An acidic protein surface poses an awkward problem for an antibody: carboxylates are costly to strip of water, so a binder has to give them polar partners while still covering the nonpolar groups between them. The target here, a biotin/lipoyl-containing protein from Pseudonocardia, offered such a surface, with glutamate-rich strands flanked by loops of mixed character.

Target sequence: MAELVVPRLGVSVTTVTIVEWLAEDGASVLAGDPVLTVATDKTEVEIEAVADGVLRHGAEPESDHPVGAVIGAID

Starting antibody Fv: VH: QVQLLESGAVLARPGTSVKISCKASGFTNFTNYIHWVKQRPGQGLEWIGGNIDHKGRIMYDPKFQGRVTITADTSTSTVFMELSSLRSEDTAVYYCARLHLGYPLYWGQGTLVTVSS VL: DIQMTQSPSSLSASVGDRVTITCKASQDIEDDLSWYQQKPEKAPKSLIYYADSLEDGVPSRFSGSGSGTDYTLTISSLQPEDFATYYCLQYDSSLRTFGGGTKVEIK

All structures and binding changes described here were a computational model's predictions, and none was observed experimentally. Antibody residues are marked HC (heavy chain) or LC (light chain) and numbered sequentially along each chain; unmarked residues belong to the target. Each mutant was built from, and compared with, the best design so far, called the incumbent.

## Mutant 1: HC N32D

HC N32, in CDR-H1, only grazed E46. With HC N32D, predicted binding held steady, and the starting design stayed. The aspartate found no lasting partner, suggesting that this side chain contributed little either way. Elsewhere, LC D52 and LC S53 picked up polar contacts with R8.

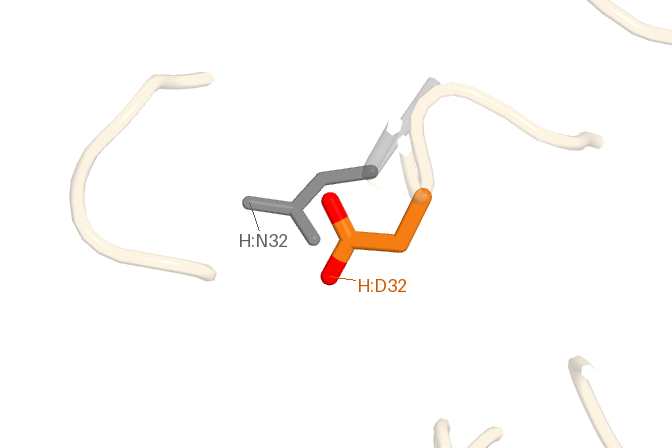
HC N32D, with no target residue near enough to draw; close-ups show old side chains in gray, new ones in orange and target residues in blue. These views use one predicted model apiece and draw its polar contacts as dashes; the description keeps to bonds found in a majority of the models.

## Mutant 2: HC T28N+F30E+Y33M+H54Q

In CDR-H1, HC T28 touched L30 and hydrogen-bonded to D33, HC F30 brushed P34, and HC Y33 rested on E46. HC H54, in CDR-H2, lay against V19 and hydrogen-bonded to E44. Applied to the incumbent, these substitutions disfavored predicted binding. HC N28 lost D33, HC E30 found no partner, HC M33 moved to E44, and the HC Q54 side chain turned to T37. The lost hydrogen bonds may explain the decline.

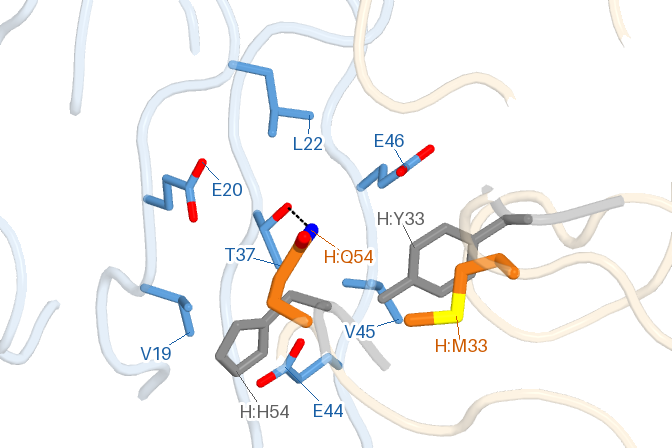
HC H54Q+Y33M with target V19, E20, L22, T37, E44, V45 and E46.

## Mutant 3: HC T28A+Y33L+I52V and LC D92Y

Besides HC T28 at D33 and HC Y33 at E46, this mutant altered HC I52, which skimmed E44, and LC D92, the CDR-L3 salt-bridge partner of K42. The computed verdict was strongly detrimental. HC A28 kept its backbone bond but had no hydroxyl for D33, and LC Y92 merely leaned on K42. HC L33 still reached E46, while HC V52 lost contact. Weakening polar anchors on both chains probably compounded the damage.

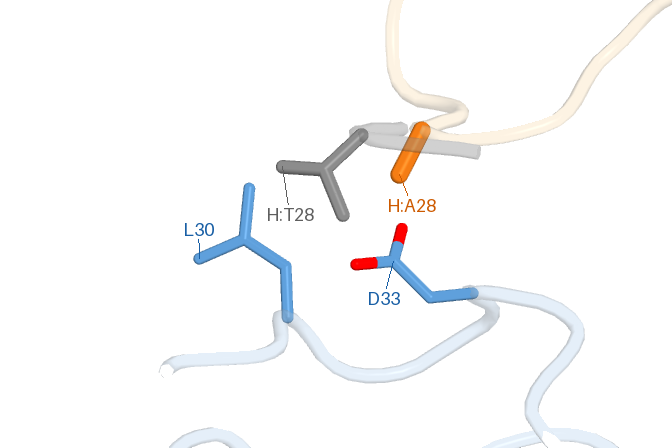
HC T28A with target L30 and D33.

## Mutant 4: HC T28S+G102R

HC T28 held D33, while HC G102, in CDR-H3, lightly touched V45. With HC T28S+G102R, predicted binding weakened sharply. The complex could not be placed reliably, so no contacts explained the loss. Serine retains a hydroxyl, making the bulky arginine the likelier suspect, but neither substitution was tested alone.

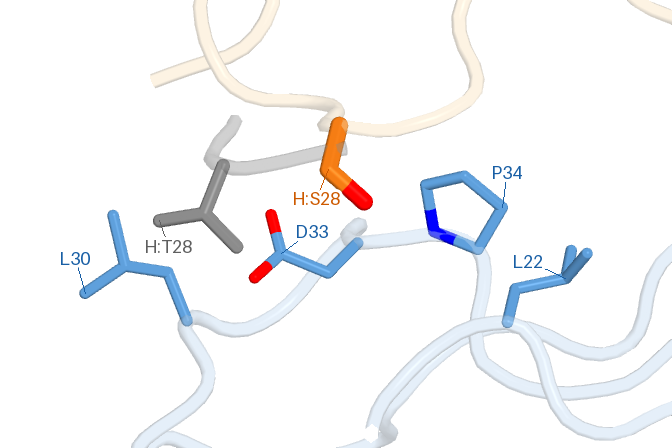
HC T28S, laid onto the incumbent's pose, with target L22, L30, D33 and P34.

## Mutant 5: HC Y33F

The HC Y33 ring rested on E46 without forming a hydrogen bond. Applied to the incumbent, HC Y33F favored predicted binding and was carried forward. The phenylalanine contacted both E44 and E46, and LC S53 gained a hydrogen bond to R8. Glutamates have nonpolar stems, and a ring without a hydroxyl to desolvate may have settled against them more easily.

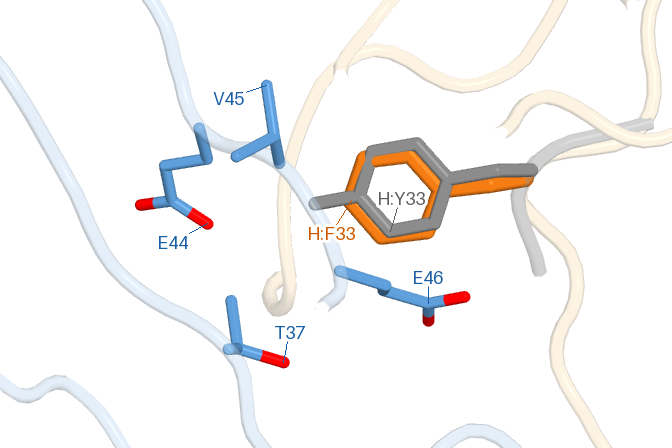
HC Y33F with target T37, E44, V45 and E46.

## Mutant 6: HC N29A and LC E30D

HC N29 sat against P34 and hydrogen-bonded to its backbone. LC E30, in CDR-L1, lay along G10, V11 and S12, hydrogen-bonding to that loop and forming a salt bridge with K42. The modelled verdict was beneficial, and this mutant became the incumbent. HC A29 gave up its hydrogen bond, whereas LC D30 kept the glutamate's contacts and added a bond to the V11 backbone. The shorter acid plausibly fitted the loop better, although the pair's effects were not separated.

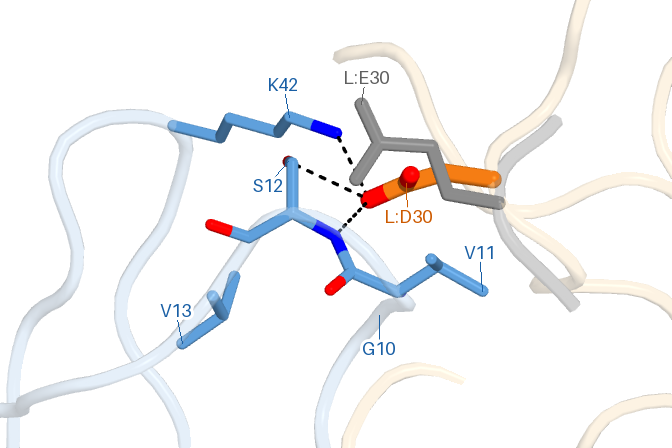
LC E30D with target G10, V11, S12, V13 and K42.

## Mutant 7: HC P104L

HC P104, in CDR-H3, had no stable contact with the target. With HC P104L, predicted binding was essentially unchanged, and the substitution was set aside. Leucine also stayed clear of the target, so the loop apparently did not depend on proline's rigidity.

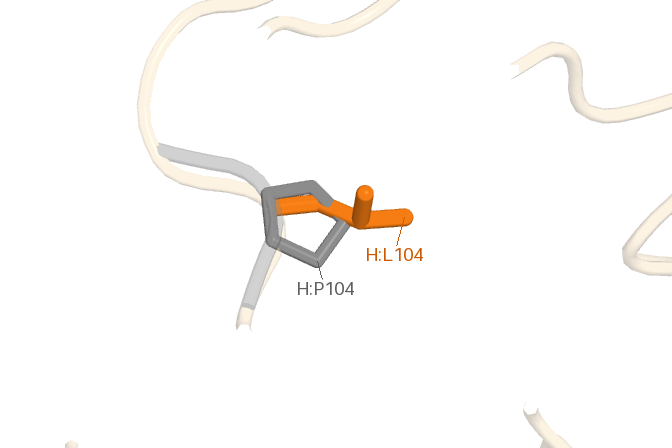
HC P104L, with no target residue near enough to draw.

## Mutant 8: HC T28N+F33Y+H54R and LC Y50W

HC T28 bonded to D33, HC F33 covered E44 and E46, HC H54 bonded to E44, and LC Y50, in CDR-L2, lay against R8 and G10. Applied to the incumbent, the set strongly disfavored predicted binding. Yet HC N28 retained D33, HC Y33 hydrogen-bonded to E44, HC R54 formed salt bridges with E20 and E46, and LC W50 spread over P7, R8 and L9. These contacts did not explain the size of the loss, though reversing HC Y33F and giving up the histidine may have contributed.

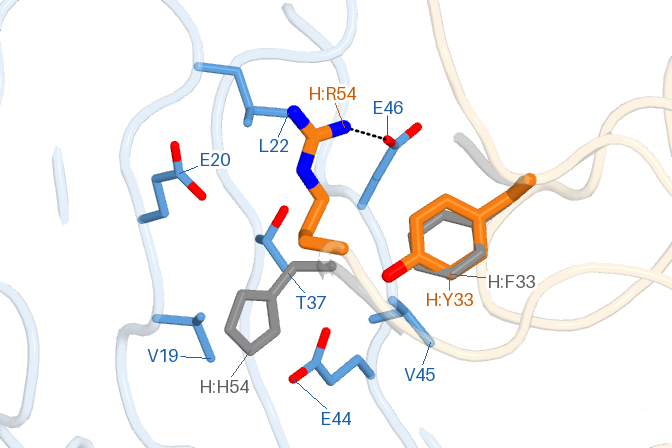
HC H54R+F33Y with target V19, E20, L22, T37, E44, V45 and E46.

## Mutant 9: HC T28R+N32K+I34A and LC D92E

HC T28 and LC D92 engaged D33 and K42 respectively, HC N32 grazed E46, and HC I34 had no steady partner. The computed verdict was detrimental. HC R28 paired with D33, HC K32 with E20, and LC E92 with K42, while HC A34 remained out of contact. However, the backbone bond to D33 disappeared, as did the bond from HC T31 to E46. New salt bridges apparently did not compensate for a displaced CDR-H1.

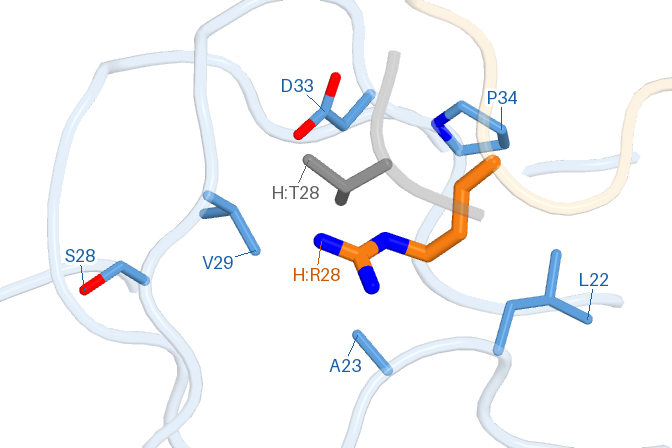
HC T28R, with the old binder laid onto the new pose, and target L22, A23, S28, V29, D33 and P34.

## Mutant 10: HC A29N+T31P+D53S+H54R

HC A29 brushed L22 and P34, and HC T31 hydrogen-bonded to E46. HC D53 sat close to the like-charged E44, which HC H54 engaged. With these substitutions, predicted binding held level, and the incumbent stayed. HC N29 regained the P34 backbone, HC S53 removed the charge opposition, and HC R54 formed a salt bridge with E20. Side-chain bonds from the replaced threonine and histidine were lost, so gains and losses may have cancelled.

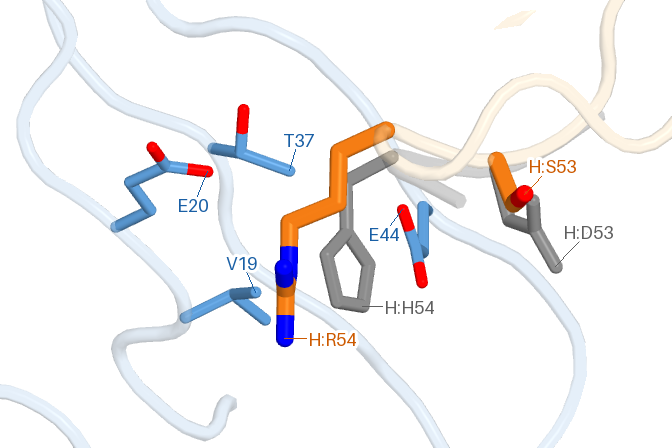
HC H54R+D53S with target V19, E20, T37 and E44.

## Mutant 11: HC H54W

HC H54 touched V19 and bonded to E44 through both backbone and side chain. Applied to the incumbent, HC H54W disfavored predicted binding. Tryptophan covered V19, E20 and T37 and kept the backbone bond, but lost the side-chain bond. Because this substitution stood alone, it suggested that a well-placed imidazole was worth more here than a broader ring.

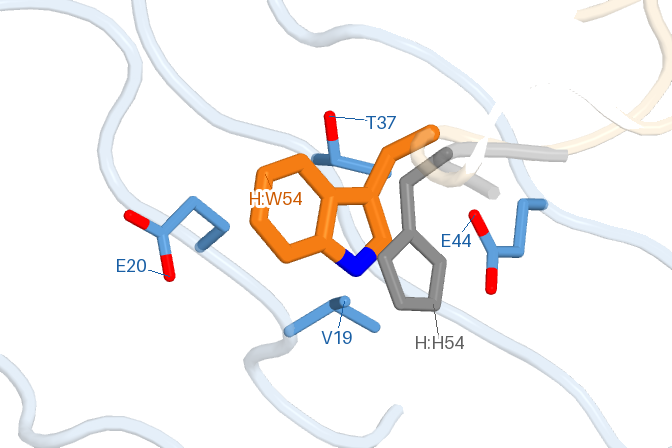
HC H54W with target V19, E20, T37 and E44.

## Mutant 12: HC N32R+H100K+P104L and LC D32M

HC N32 grazed E46, HC H100 hydrogen-bonded to E48, HC P104 lay away from the target, and LC D32 skimmed L9 and G10. The modelled verdict was beneficial, and the whole set was carried forward. LC M32 nestled against L9 and G10, replacing a charge beside a nonpolar patch. HC R32 still only grazed E46, HC K100 touched E48 without the hydrogen bond, and HC L104 made no contact. Better nonpolar contact and a more positive charge facing an acidic target could both have helped; no substitution could claim the gain alone.

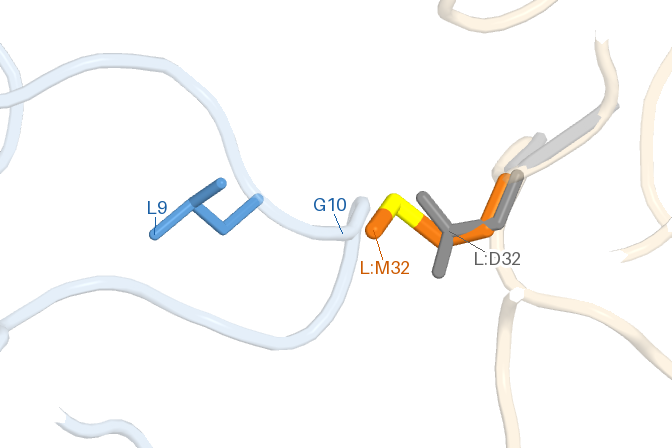
LC D32M with target L9 and G10.

## Mutant 13: HC F30M

HC F30 made only glancing contact with P34 and E46. With HC F30M, predicted binding stayed about the same, and the phenylalanine was kept. Methionine touched the same residues just as lightly, as suits a peripheral position. HC R32 gained a salt bridge with E20, without evident net benefit.

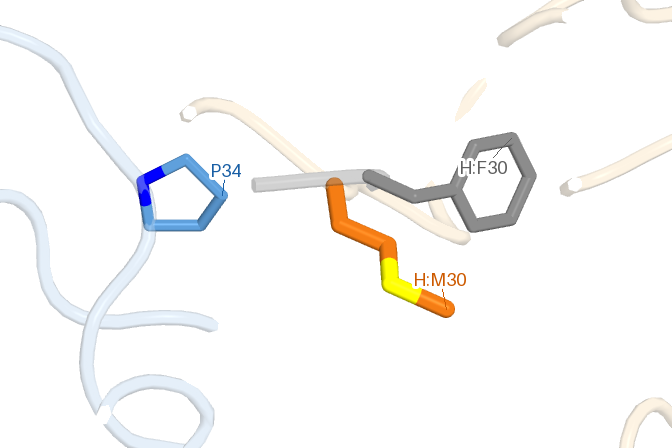
HC F30M with target P34.

## Mutant 14: HC A29D+D53T

HC A29 now rested on P34, and HC D53 still lay beside E44. Applied to the incumbent, the pair disfavored predicted binding. HC T53 kept contact with E44 without the like charge, but HC D29 lost P34, and HC T28 lost both L30 and its backbone bond to D33. An acid near D33 may have unsettled CDR-H1, outweighing any relief at E44.

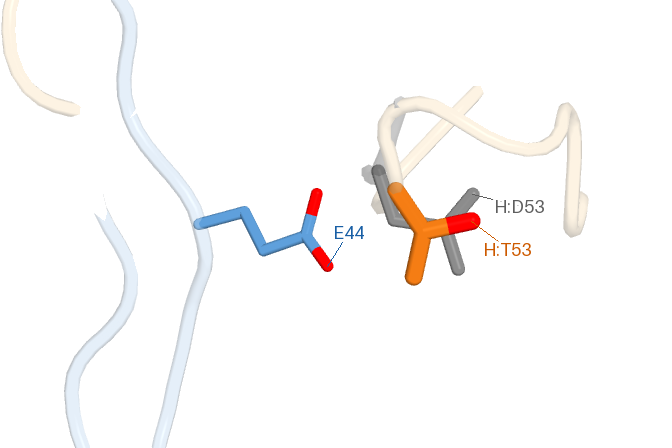
HC D53T with target E44.

## Mutant 15: HC F27K+H54Y+L101Y and LC D92E

HC F27 covered D33 and P34, HC H54 bonded to E44, HC L101 touched P7, and LC D92 paired with K42. The computed verdict was strongly detrimental. HC Y101 additionally reached I47 and LC E92 kept the salt bridge, but HC K27 shifted to S28 and L30, and HC Y54 lacked the side-chain bond to E44. HC T28 again lost its backbone bond, so disruption of both CDR-H1 and CDR-H2 was the likely cost.

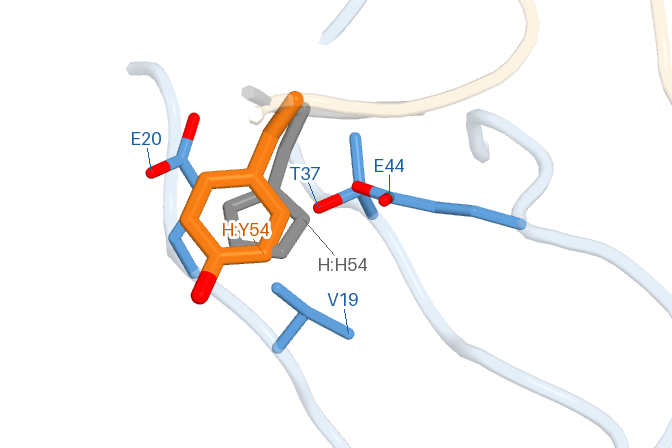
HC H54Y with target V19, E20, T37 and E44.

## Mutant 16: HC G26R+L101F and LC S53N+D92Y

HC G26 brushed L30, A31 and D33, HC L101 touched P7, LC S53 hydrogen-bonded to R8, and LC D92 paired with K42. With these substitutions, predicted binding fell steeply. HC F101 kept P7 and HC R26 paired with D33, but HC T28 lost its backbone bond there. LC N53 and LC Y92 gave up the polar bonds to R8 and K42, which probably added to the loss.

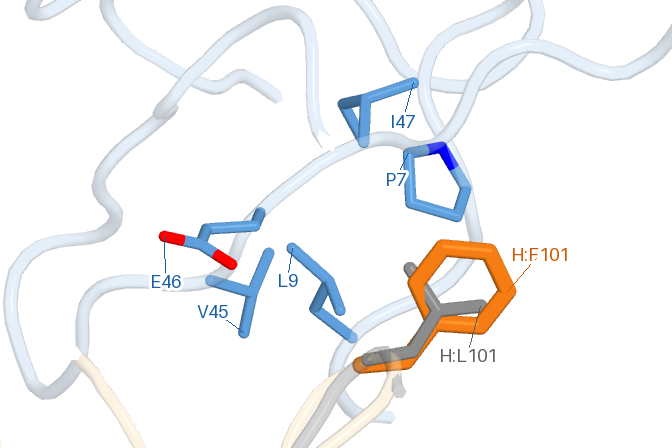
HC L101F with target P7, L9, V45, E46 and I47.

## Mutant 17: HC R98V+K100S+L101S+G102M

In CDR-H3, HC R98 formed a salt bridge with E48 and bonded to the G32 backbone. HC K100 touched E48, HC L101 touched P7, and HC G102 skimmed V45. Applied to the incumbent, the set strongly disfavored predicted binding. The pose shifted, HC V98 lost contact, and HC S101 left P7. HC S100 bonded to E48 and HC M102 met T43 and V45, but these apparently could not replace the lost charge pairing and nonpolar contact.

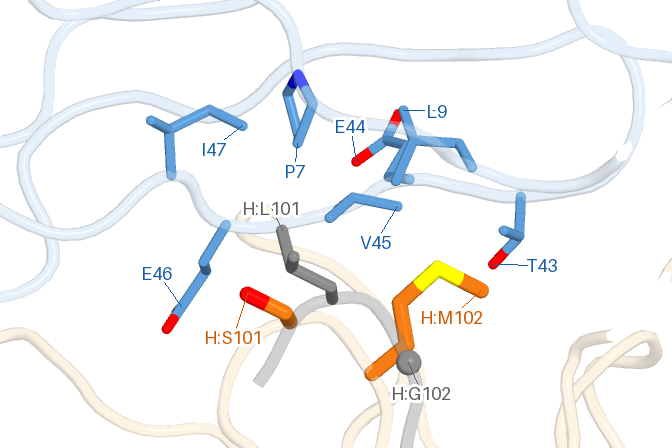
HC L101S+G102M with target P7, L9, T43, E44, V45, E46 and I47.

## Mutant 18: HC F33T+G102D

HC F33 spanned E44 and E46, and HC G102 lay lightly against V45. The modelled verdict was detrimental. HC T33 reached only E46, while HC D102 pressed against V45. Losing the ring and setting a carboxylate against a nonpolar residue on an acidic strand were both plausible causes.

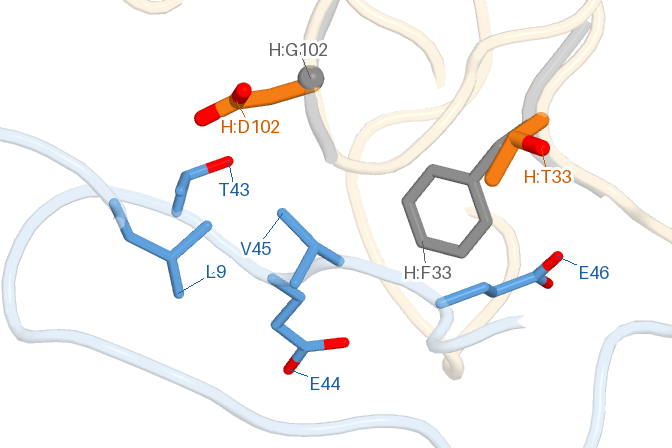
HC F33T+G102D with target L9, T43, E44, V45 and E46.

## What the target wanted

The best design was mutant 12, which combined HC N29A+N32R+Y33F+H100K+P104L with LC E30D+D32M. Its predicted binding was far better than the starting design's, and its interface was modelled with confidence.

Final antibody Fv: VH: QVQLLESGAVLARPGTSVKISCKASGFTAFTRFIHWVKQRPGQGLEWIGGNIDHKGRIMYDPKFQGRVTITADTSTSTVFMELSSLRSEDTAVYYCARLKLGYLLYWGQGTLVTVSS VL: DIQMTQSPSSLSASVGDRVTITCKASQDIDDMLSWYQQKPEKAPKSLIYYADSLEDGVPSRFSGSGSGTDYTLTISSLQPEDFATYYCLQYDSSLRTFGGGTKVEIK

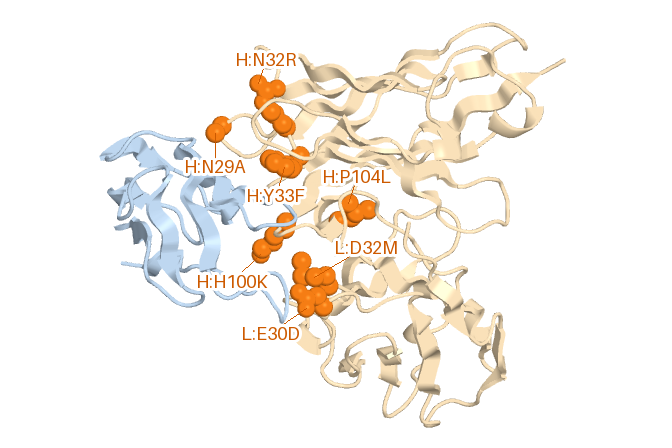
The final complex, with the target pale blue, the binder pale orange and side chains that differ from the start as orange spheres.

On the heavy chain, the predictions favored well-placed polar partners for the target's acids: HC T28 for D33, HC T31 for E46, HC H54 for E44, and HC R98 with HC Y106 for E48. Nonpolar side chains completed the fit, with HC F27 at D33 and P34, HC F33 across E44 and E46, and HC L101 at P7. The evidence was cleanest where single substitutions preferred phenylalanine to tyrosine at HC 33 and histidine to tryptophan at HC 54.

On the light chain, they favored a short acid at LC 30 for the V11–S12 loop and K42, another acid at LC 92 for K42, a nonpolar methionine at LC 32 for L9, and LC Y50 and LC S53 for R8.

They disfavored mutants that replaced HC T28, enlarged HC G102, stripped CDR-H3 of its basic residues or removed the acid at LC 92, although each warning came from combined substitutions. Extra salt bridges alone were a poor guide: the predictions did not reward them when existing hydrogen bonds were lost in exchange.